Nanobody mutations at a helical surface of an RNA helicase

The nanobody covers a mostly helical surface of an RNA helicase from Pseudomonadota, where two helical stretches meet neighboring strand and loop residues. The patch mixes exposed hydrophobic side chains with polar and charged ones.

The target sequence, possibly a single domain of the helicase, is: MNELDTVVDWMLIRLNQDTCLYQDDVIDYLIKANLEHLTAENAEGNQVLRDKVLAVFKQKTLDDVVWVQRGLYWRFRVLEDEPSRMARW

The starting nanobody (VHH) is: QVQLVESGGGMVQPGGSLRLSCAASGFTFSNYFMSWVRRAPGKGPEWVSYISPGGSTTLYADSVKGRFTISRDNAKNTLYLQMNSLKPEDTALYYCARLRIFGLIADYWGQGTQVTVSS

Predicted structure:
């Protein structure tokens, strides 16, 4: 079992427990687990998840999950959402 | 076509062990939570255990904790249930189930494999 699978398993469990998943909570988990190399800095200087983590998460959530840009979290899709993985952008 | 085929059931005395297998095909096995569900004679379905897509998180019903171990081999598209210290109340038809991420609700299951625990 590789570290990407472990991280994404954790993300999926938390998403199911809370019905939403904040990126900051994932980053906190990664730091505490000594997996900070799976984070990066975006153009605004903020710490975010690396693309390889996001790619695996996308594969396992397909079109059931959307990214809410204003709140920096993922949640399950609702009927009112536009047909994309991004909400309110 | 999604297929789940359970095997490894049989008759065993109390205190014995069995290992169940579930061969999965027709979908990307490593993307899904997987589960074991059992149905005892005259009873409705009872959830036994589930495992996360990567295999890192497992959860068990209280009635089987410490005795049963769920595992998966994503390279072989196979789910397992190691059952130790078997009791007569474990007698049931055991189903392998695929779970949807939303709600962790079973959307596909096999025909089951029978486990019978009696002296």
């Amino acid at each position: 079992m590789n570290e990407l699978d472990t991280v994404v398993d954790w993300m999926l469990i938390r998403l199911n427990q809370d019905t939403c998943l904040y990126q900051d909570d994932v980053i906190d988990y990664l730091i505490k687990a000594n997996l900070e190399h799976l984070t990066a800095e975006n153009a605004e200087g903020n710490q975010v998840l690396r693309d390889k983590v996001l790619a695996v998460f996308k594969q396992k959530t397909l079109d059931d999950v959307v990214w809410v840009q204003r709140g920096l979290y993922w949640r399950f899709r609702v009927l009112e959402d536009e047909p994309s993985r991004m909400a309110r952008w | 076509q999604v297929q789940l085929v359970e095997s490894g059931g049989g008759m065993v005395q109390p205190g014995g062990s069995l290992r169940l297998s579930c061969a999965a095909s027709g979908f990307t096995f490593s993307n899904y939570f997987m589960s074991w569900v059992r149905r005892a004679p005259g009873k409705g379905p009872e959830w036994v255990s589930y495992i996360s897509p990567g295999g890192s998180t497992t959860l068990y019903a209280d009635s089987v904790k410490g005795r049963f171990t769920i595992s998966r081999d994503n390279a072989k598209n196979t789910l397992y249930l190691q059952m130790n210290s078997l009791k007569p109340e474990d007698t049931a038809l055991y189903y392998c189930a695929r779970l949807r991420i939303f709600g962790l609700i079973a959307d596909y299951w096999g025909q089951g494999t029978q486990v019978t625990v009696s002296s």

All structures and outcomes here come from a prediction model rather than from measurement, and real binding may differ. Numbering is sequential along each chain and follows no antibody scheme. Each trial is made on, and compared with, the best design so far, called the baseline.

At the start, the binder's CDR1 lies against target L12, I13 and K60. CDR2 gathers around target D9, and CDR3 reaches target L12, N16, D64 and F76.

Trial 1, F102→Q in CDR3, is predicted to improve binding. The glutamine rests against target F76 as the phenylalanine does, so that contact needs no aromatic ring on the binder. Elsewhere, binder N31 gains packing and hydrogen bonds with target Q59, while binder R100 loses its salt bridge to target D64. The benefit may therefore come from a shift in how the nanobody sits. Q102 is carried forward.

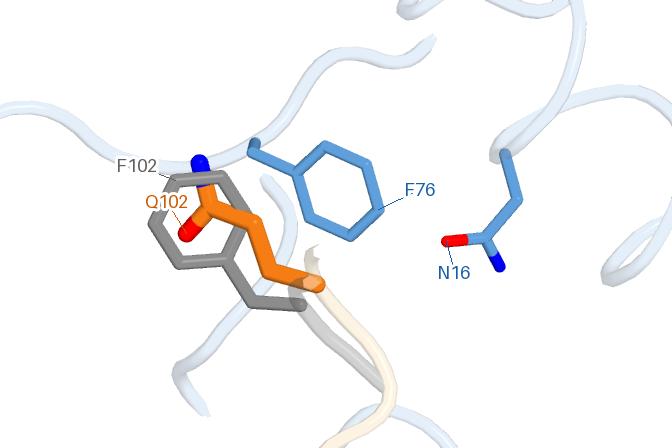
F102→Q near target N16 and F76, with the old side chain in gray, the new one in orange and target residues in blue. Each close-up shows one of several predicted models, with close polar atoms joined by dashes; the discussion ignores those that don't recur across predictions.

In trial 2, S52→T in CDR2 ranks higher. Both side chains hydrogen bond to target D9, but threonine also meets target I13. Its extra methyl group probably adds useful hydrophobic contact without sacrificing the hydroxyl. The gain comes despite lost hydrogen bonds from binder N31 to the target Q59 side chain and from the binder G103 backbone to target N16. T52 joins the baseline.

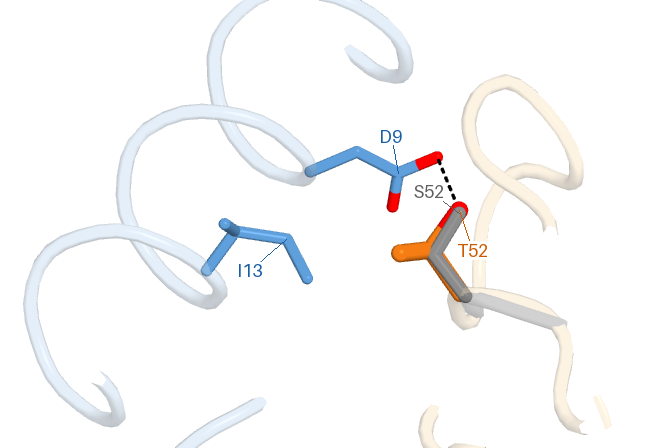
S52→T beside target D9 and I13.

Trial 3 makes P53→A in CDR2, and the predicted effect is negative. Proline fits against target L12 and K60, whereas alanine only grazes D9 and K60. Binder I101 also comes away from target L12 and D64, and new hydrogen bonds from CDR1 and CDR3 do not make up the difference. The proline ring likely supplies both a compact nonpolar surface and a restraint on the loop, and it is retained.

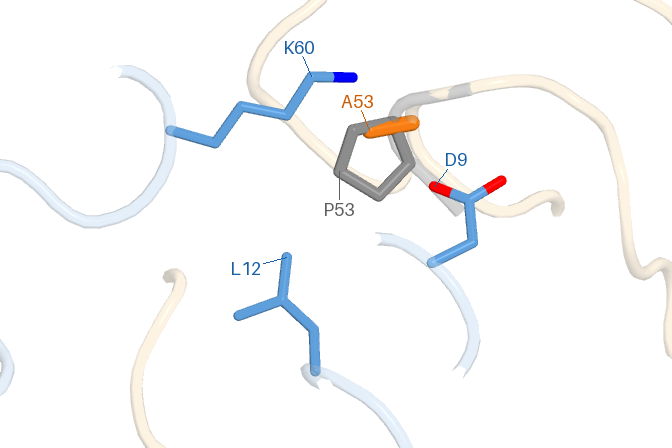
P53→A with target D9, L12 and K60.

S56→W, the CDR2 mutation of trial 4, is predicted to impair binding. Tryptophan keeps the backbone hydrogen bond to target D9 but loses the one made by the serine hydroxyl, and it trades contact with target M1 for D5. Binder N31 also stops packing against target Q59. The bulky indole may be hard to accommodate at the start of the target helix. The baseline is unchanged.

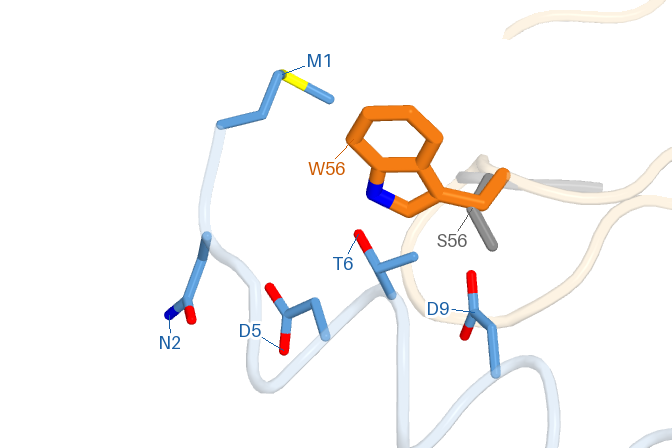
S56→W among target M1, N2, D5, T6 and D9.

Trial 5 combines N31→Y, P53→Y and Q102→M, one in each CDR, and ranks far lower. The variant cannot be placed on the target with confidence, so its contacts are unknown. In the baseline, binder N31 and P53 both lean on target K60, and two tyrosines could crowd that area, although no single mutation can be blamed. None is kept.

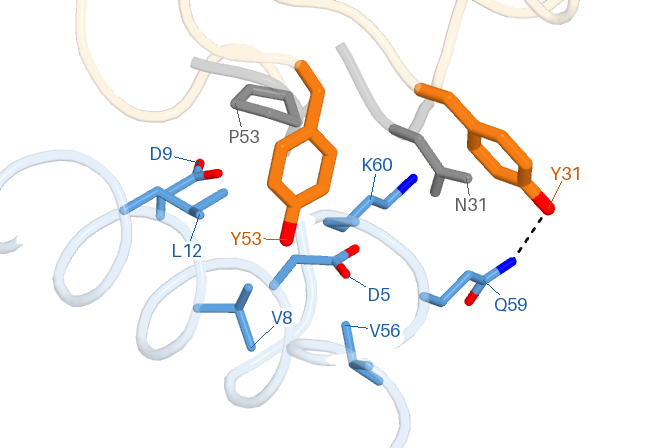
P53→Y and N31→Y, with target residues including D9, L12, Q59 and K60.

Trial 6 joins G54→S in CDR2 with I101→L and Q102→L in CDR3, a set predicted to be deleterious. S54 adds a side-chain hydrogen bond to target D9 and touches target M1 and D5, but neighboring binder G55 loses its backbone bond to D9. L101 exchanges target D64 for T61, and L102 stays against target F76. Replacing glycine may distort the CDR2 turn, though the three effects cannot be separated. The set is dropped.

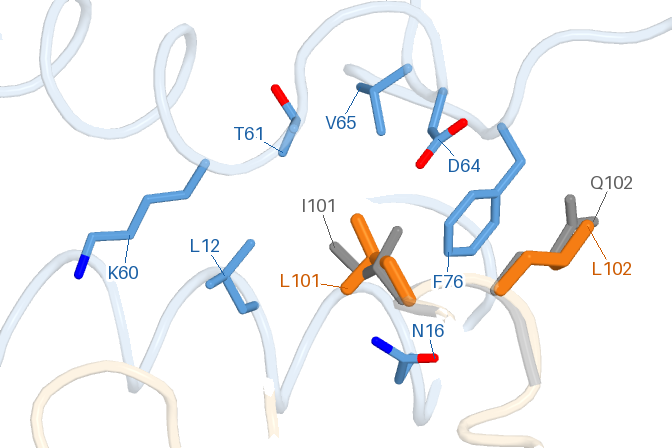
I101→L and Q102→L, with target residues including L12, N16, T61, D64 and F76.

In trial 7, S30→G in CDR1 is predicted to be neutral. Either residue only brushes target K60, which suggests that the serine side chain contributes little at this edge of the interface. The baseline keeps S30.

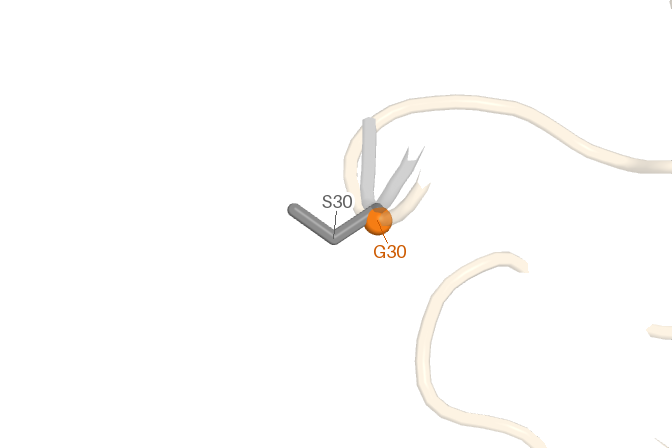
S30→G, with no target residue near enough to be drawn.

Trial 8, P53→H in CDR2, is predicted to impair binding severely. No reliable bound arrangement emerges. A larger, more polar imidazole probably fits poorly where proline meets target L12 and K60, and it also removes the ring's restraint on the backbone. Proline stays.

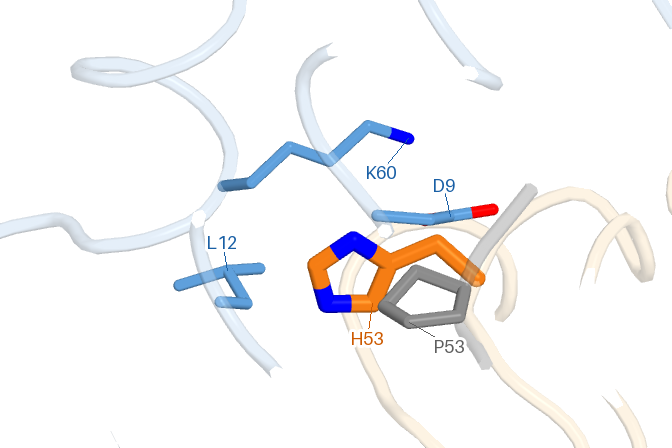
P53→H alongside target D9, L12 and K60.

Trial 9 brings together N31→Y in CDR1 with R100→N and I101→L in CDR3, and the predicted effect is strongly negative. The model finds no convincing placement, so there are no new contacts to explain the result. The mutations replace an asparagine bonded to the target Q59 backbone, an arginine that skims target D64 and an isoleucine seated against target L12, D64 and F76. N31→Y is shared with trial 5, which makes it a suspect without isolating it. The baseline stands.

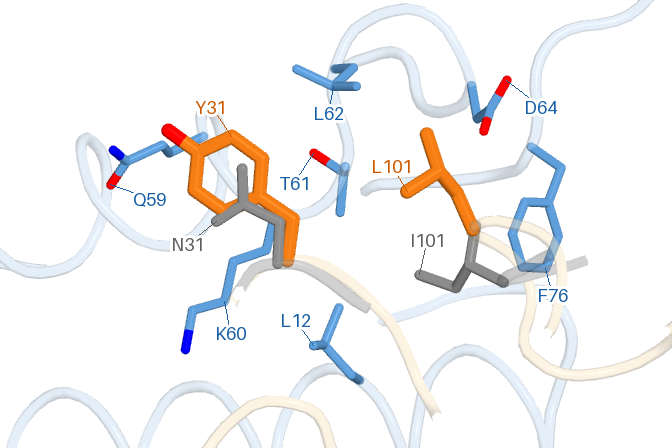
I101→L and N31→Y laid onto the baseline pose, near target L12, Q59, K60, D64 and F76.

With P53→D in CDR2, trial 10 ranks far lower. Aspartate forms a salt bridge with target K60, but it also puts a negative charge close to target D9 and gives up proline's packing against L12. Binder N31 loses its hold on target Q59 and K60. Repulsion and lost packing plausibly outweigh both the salt bridge and the new hydrogen bonds made by binder T57 and G103. The mutation is discarded.

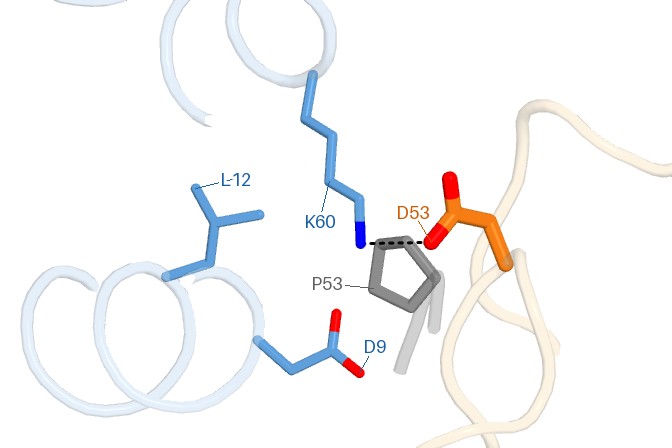
P53→D with target D9, L12 and K60.

Trial 11 makes T57→I in CDR2 with R100→K and I101→L in CDR3, and the combination is predicted to be beneficial. I57 keeps threonine's contact with target I13 and extends it to D9. K100 has no lasting target contact, where arginine had only a marginal one. L101 retains the backbone hydrogen bond to target N16 and the contact with F76, while moving from target L12 and D64 to T61. Binder N31 regains its hydrogen bond to the target Q59 side chain. Better nonpolar coverage of the helix is one possible reason, but the credit belongs to the set, and all three enter the baseline.

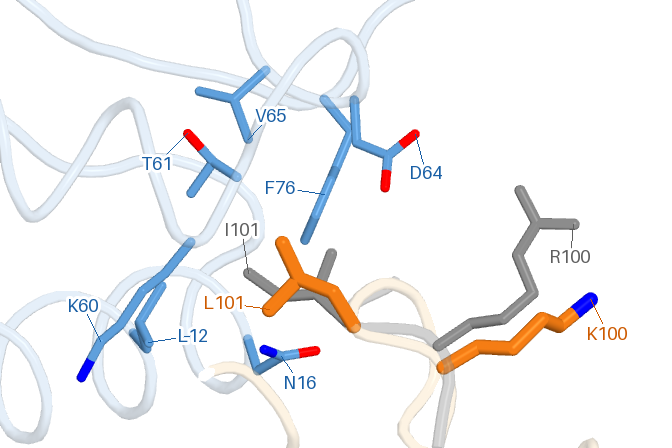
I101→L and R100→K, with target residues including L12, N16, T61, D64 and F76.

In trial 12, N31→H in CDR1 with T52→Y and G54→W in CDR2 is predicted to be highly deleterious. The modelled complex is too uncertain to read. Binder T52 and G54 both hydrogen bond to target D9 in the baseline, and large aromatics there could keep the loop off the helix, though the histidine may contribute too. None is carried forward.

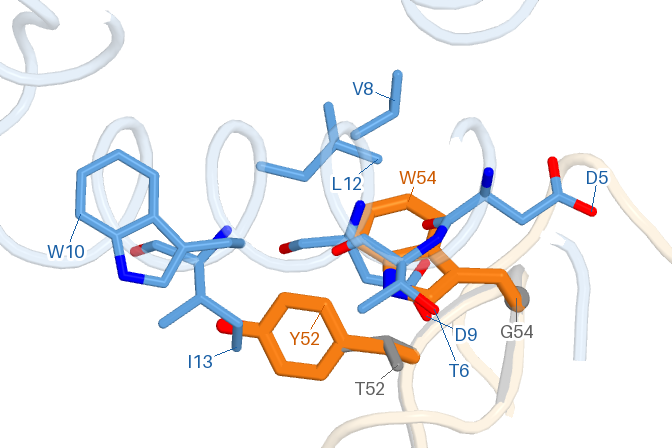
G54→W and T52→Y laid onto the baseline pose, near target D5, T6, D9, L12 and I13.

Trial 13, T52→M in CDR2, has a strongly negative predicted effect. Methionine spreads over target D9, L12 and I13 but has no hydroxyl to offer D9. Binder F33 loses contact with target I13, and binder N31 loses its hydrogen bond to target Q59. The longer chain appears to gain its own packing at the expense of a polar bond and a neighbor's fit. T52 remains.

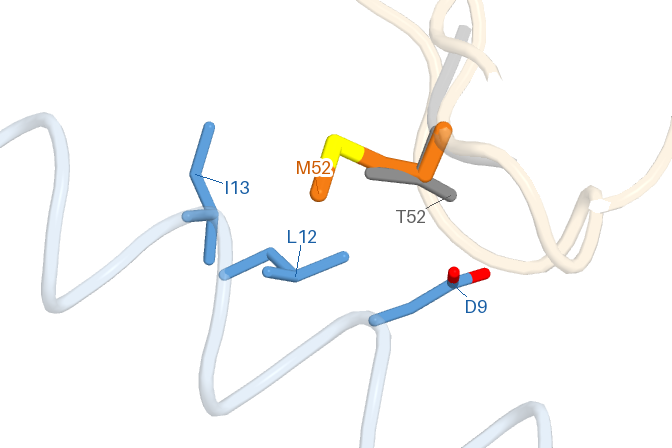
T52→M against target D9, L12 and I13.

Trial 14 makes T52→Y alone and ranks far lower. Tyrosine touches the same target residues as methionine and brings the same losses, and the backbone bond from binder L101 to target N16 disappears as well. Its hydroxyl presumably lies too far from the backbone to replace threonine's at D9. This mutation could by itself account for a drop like that of trial 12, and it is not kept.

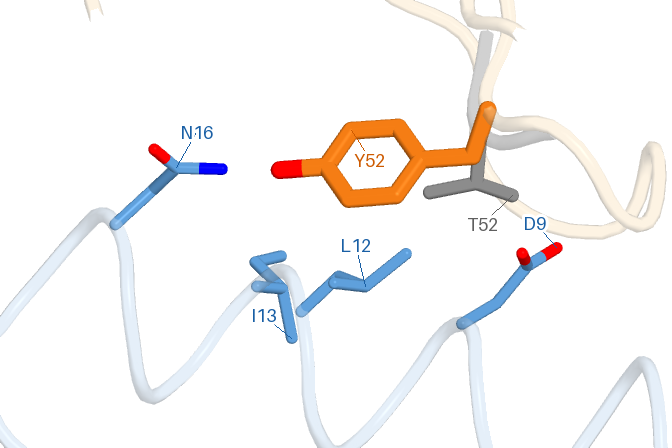
T52→Y with target D9, L12, I13 and N16.

P53→N in CDR2, tested in trial 15, is predicted to impair binding greatly. The nanobody has no dependable position on the target. Asparagine is modest in size and uncharged, so bulk and charge alone seem unlikely to explain this site's sensitivity. Proline's backbone geometry and nonpolar contact with target L12 and K60 better fit all the replacements tried. The baseline is unchanged.

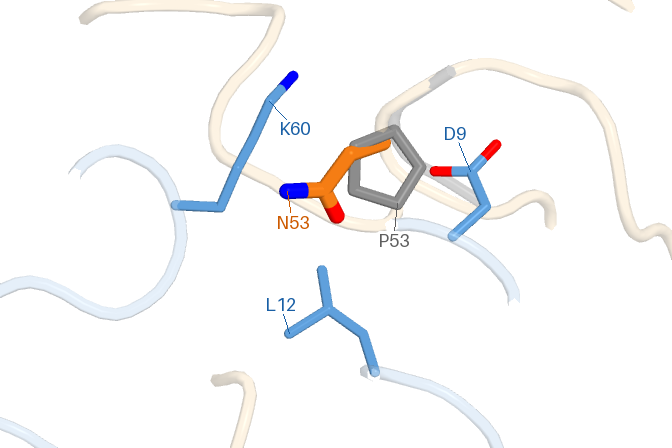
P53→N near target D9, L12 and K60.

In trial 16, Y50→I in CDR2 ranks about level with the baseline. Tyrosine lies against target I13, while isoleucine makes no consistent contact with the target. The loss seems tolerable, perhaps because binder F33, T52 and I57 also cover I13. Y50 is retained.

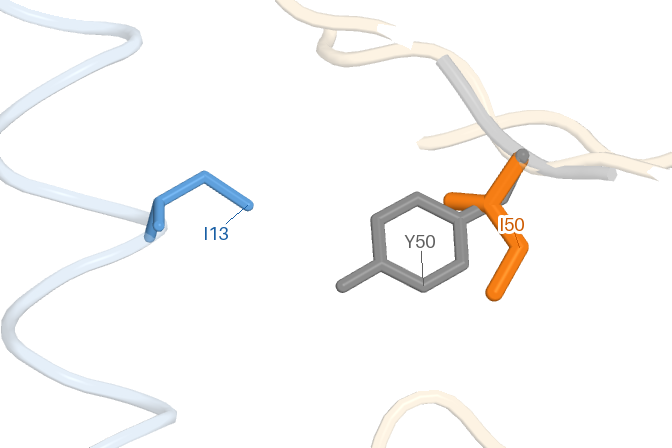
Y50→I beside target I13.

Trial 17 introduces I57→P in CDR2, which is predicted to be strongly deleterious. Isoleucine's packing against target D9 and I13 vanishes, and the disruption spreads: binder G55 loses its backbone bond to target D9, binder S56 leaves target T6, and binder F33 leaves target I13. Proline restricts the backbone and lacks an amide hydrogen, so here it probably reshapes the turn. I57 stays.

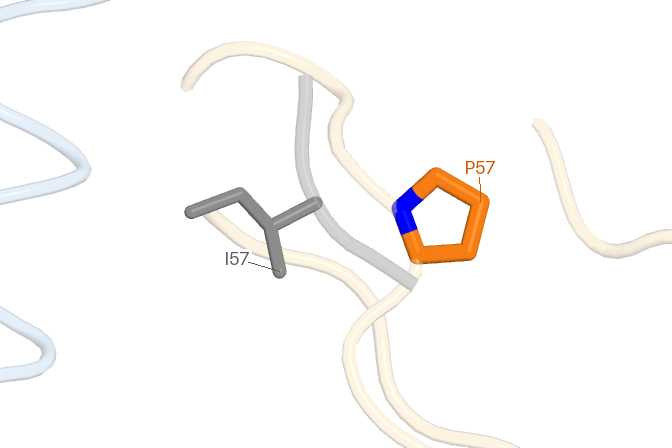
I57→P with the old binder laid onto the new pose and no target residue close enough to be drawn.

For S56→A in CDR2, trial 18, the predicted effect is neutral. Alanine loses the side-chain hydrogen bond to target D9 but keeps the backbone one, stays against target T6 and D9, and adds contact with M1. The hydroxyl thus looks dispensable, which points to bulk as the likelier problem with tryptophan in trial 4. The baseline keeps S56.

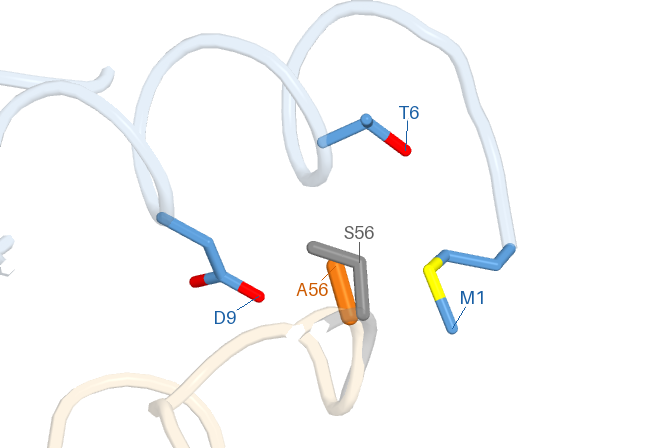
S56→A with target M1, T6 and D9.

Trial 19 combines S56→G in CDR2 with L101→I and L104→E in CDR3, and it ranks far lower. G56 keeps only the backbone bond to target D9. I101 preserves leucine's contacts and adds target D64, while E104 loses leucine's packing against target N16. Lost packing at binder positions 56 and 104, perhaps with a more flexible CDR2, is a plausible cause, but no mutation is isolated. The set is not adopted.

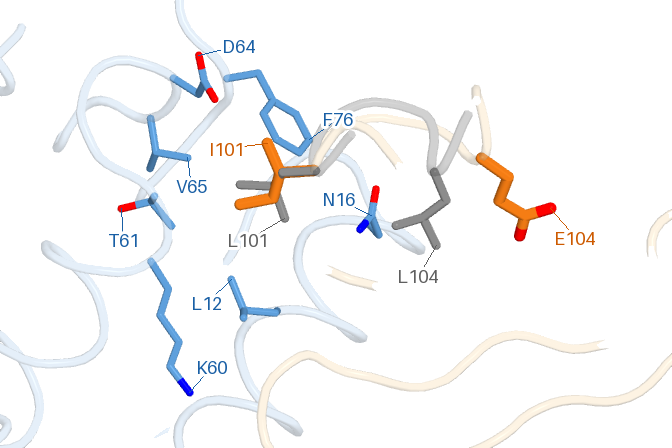
L101→I and L104→E, with target residues including L12, N16, T61, D64 and F76.

The best design overall is that of trial 11. It carries S52→T, T57→I, R100→K, I101→L and F102→Q, ranks far higher than the start, and has a confidently predicted interface.

Its sequence is: QVQLVESGGGMVQPGGSLRLSCAASGFTFSNYFMSWVRRAPGKGPEWVSYITPGGSITLYADSVKGRFTISRDNAKNTLYLQMNSLKPEDTALYYCARLKLQGLIADYWGQGTQVTVSS

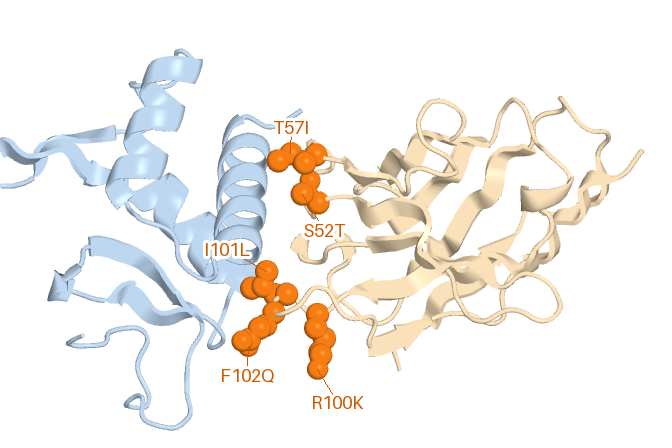
The whole final complex, with the target in pale blue, the binder in pale orange and side chains that differ from the start as orange spheres.

The predictions favor a compact CDR2 turn that surrounds target D9 with hydrogen bonds while covering target L12 and I13. Threonine suits binder position 52, offering both a short-reach hydroxyl and a methyl group, and proline outranks every alternative tried at 53. Glycines at 54 and 55 present their backbone to D9, position 56 takes a small residue such as serine or alanine, and isoleucine at 57 belongs to the best combination.

On either side, the favored design holds binder N31 against target Q59 and K60, and binder F33 against target L12 and I13. In CDR3 it has an aliphatic residue at 101 that meets target F76 and bonds through its backbone to target N16, glutamine in preference to phenylalanine at 102, and leucine at 104 against N16. Binder positions 30 and 50 tolerate the changes tried. The predictions argue against long or aromatic side chains at 52, a bulky one at 56, a negative charge beside target D9, and either removing the proline at 53 or adding one at 57.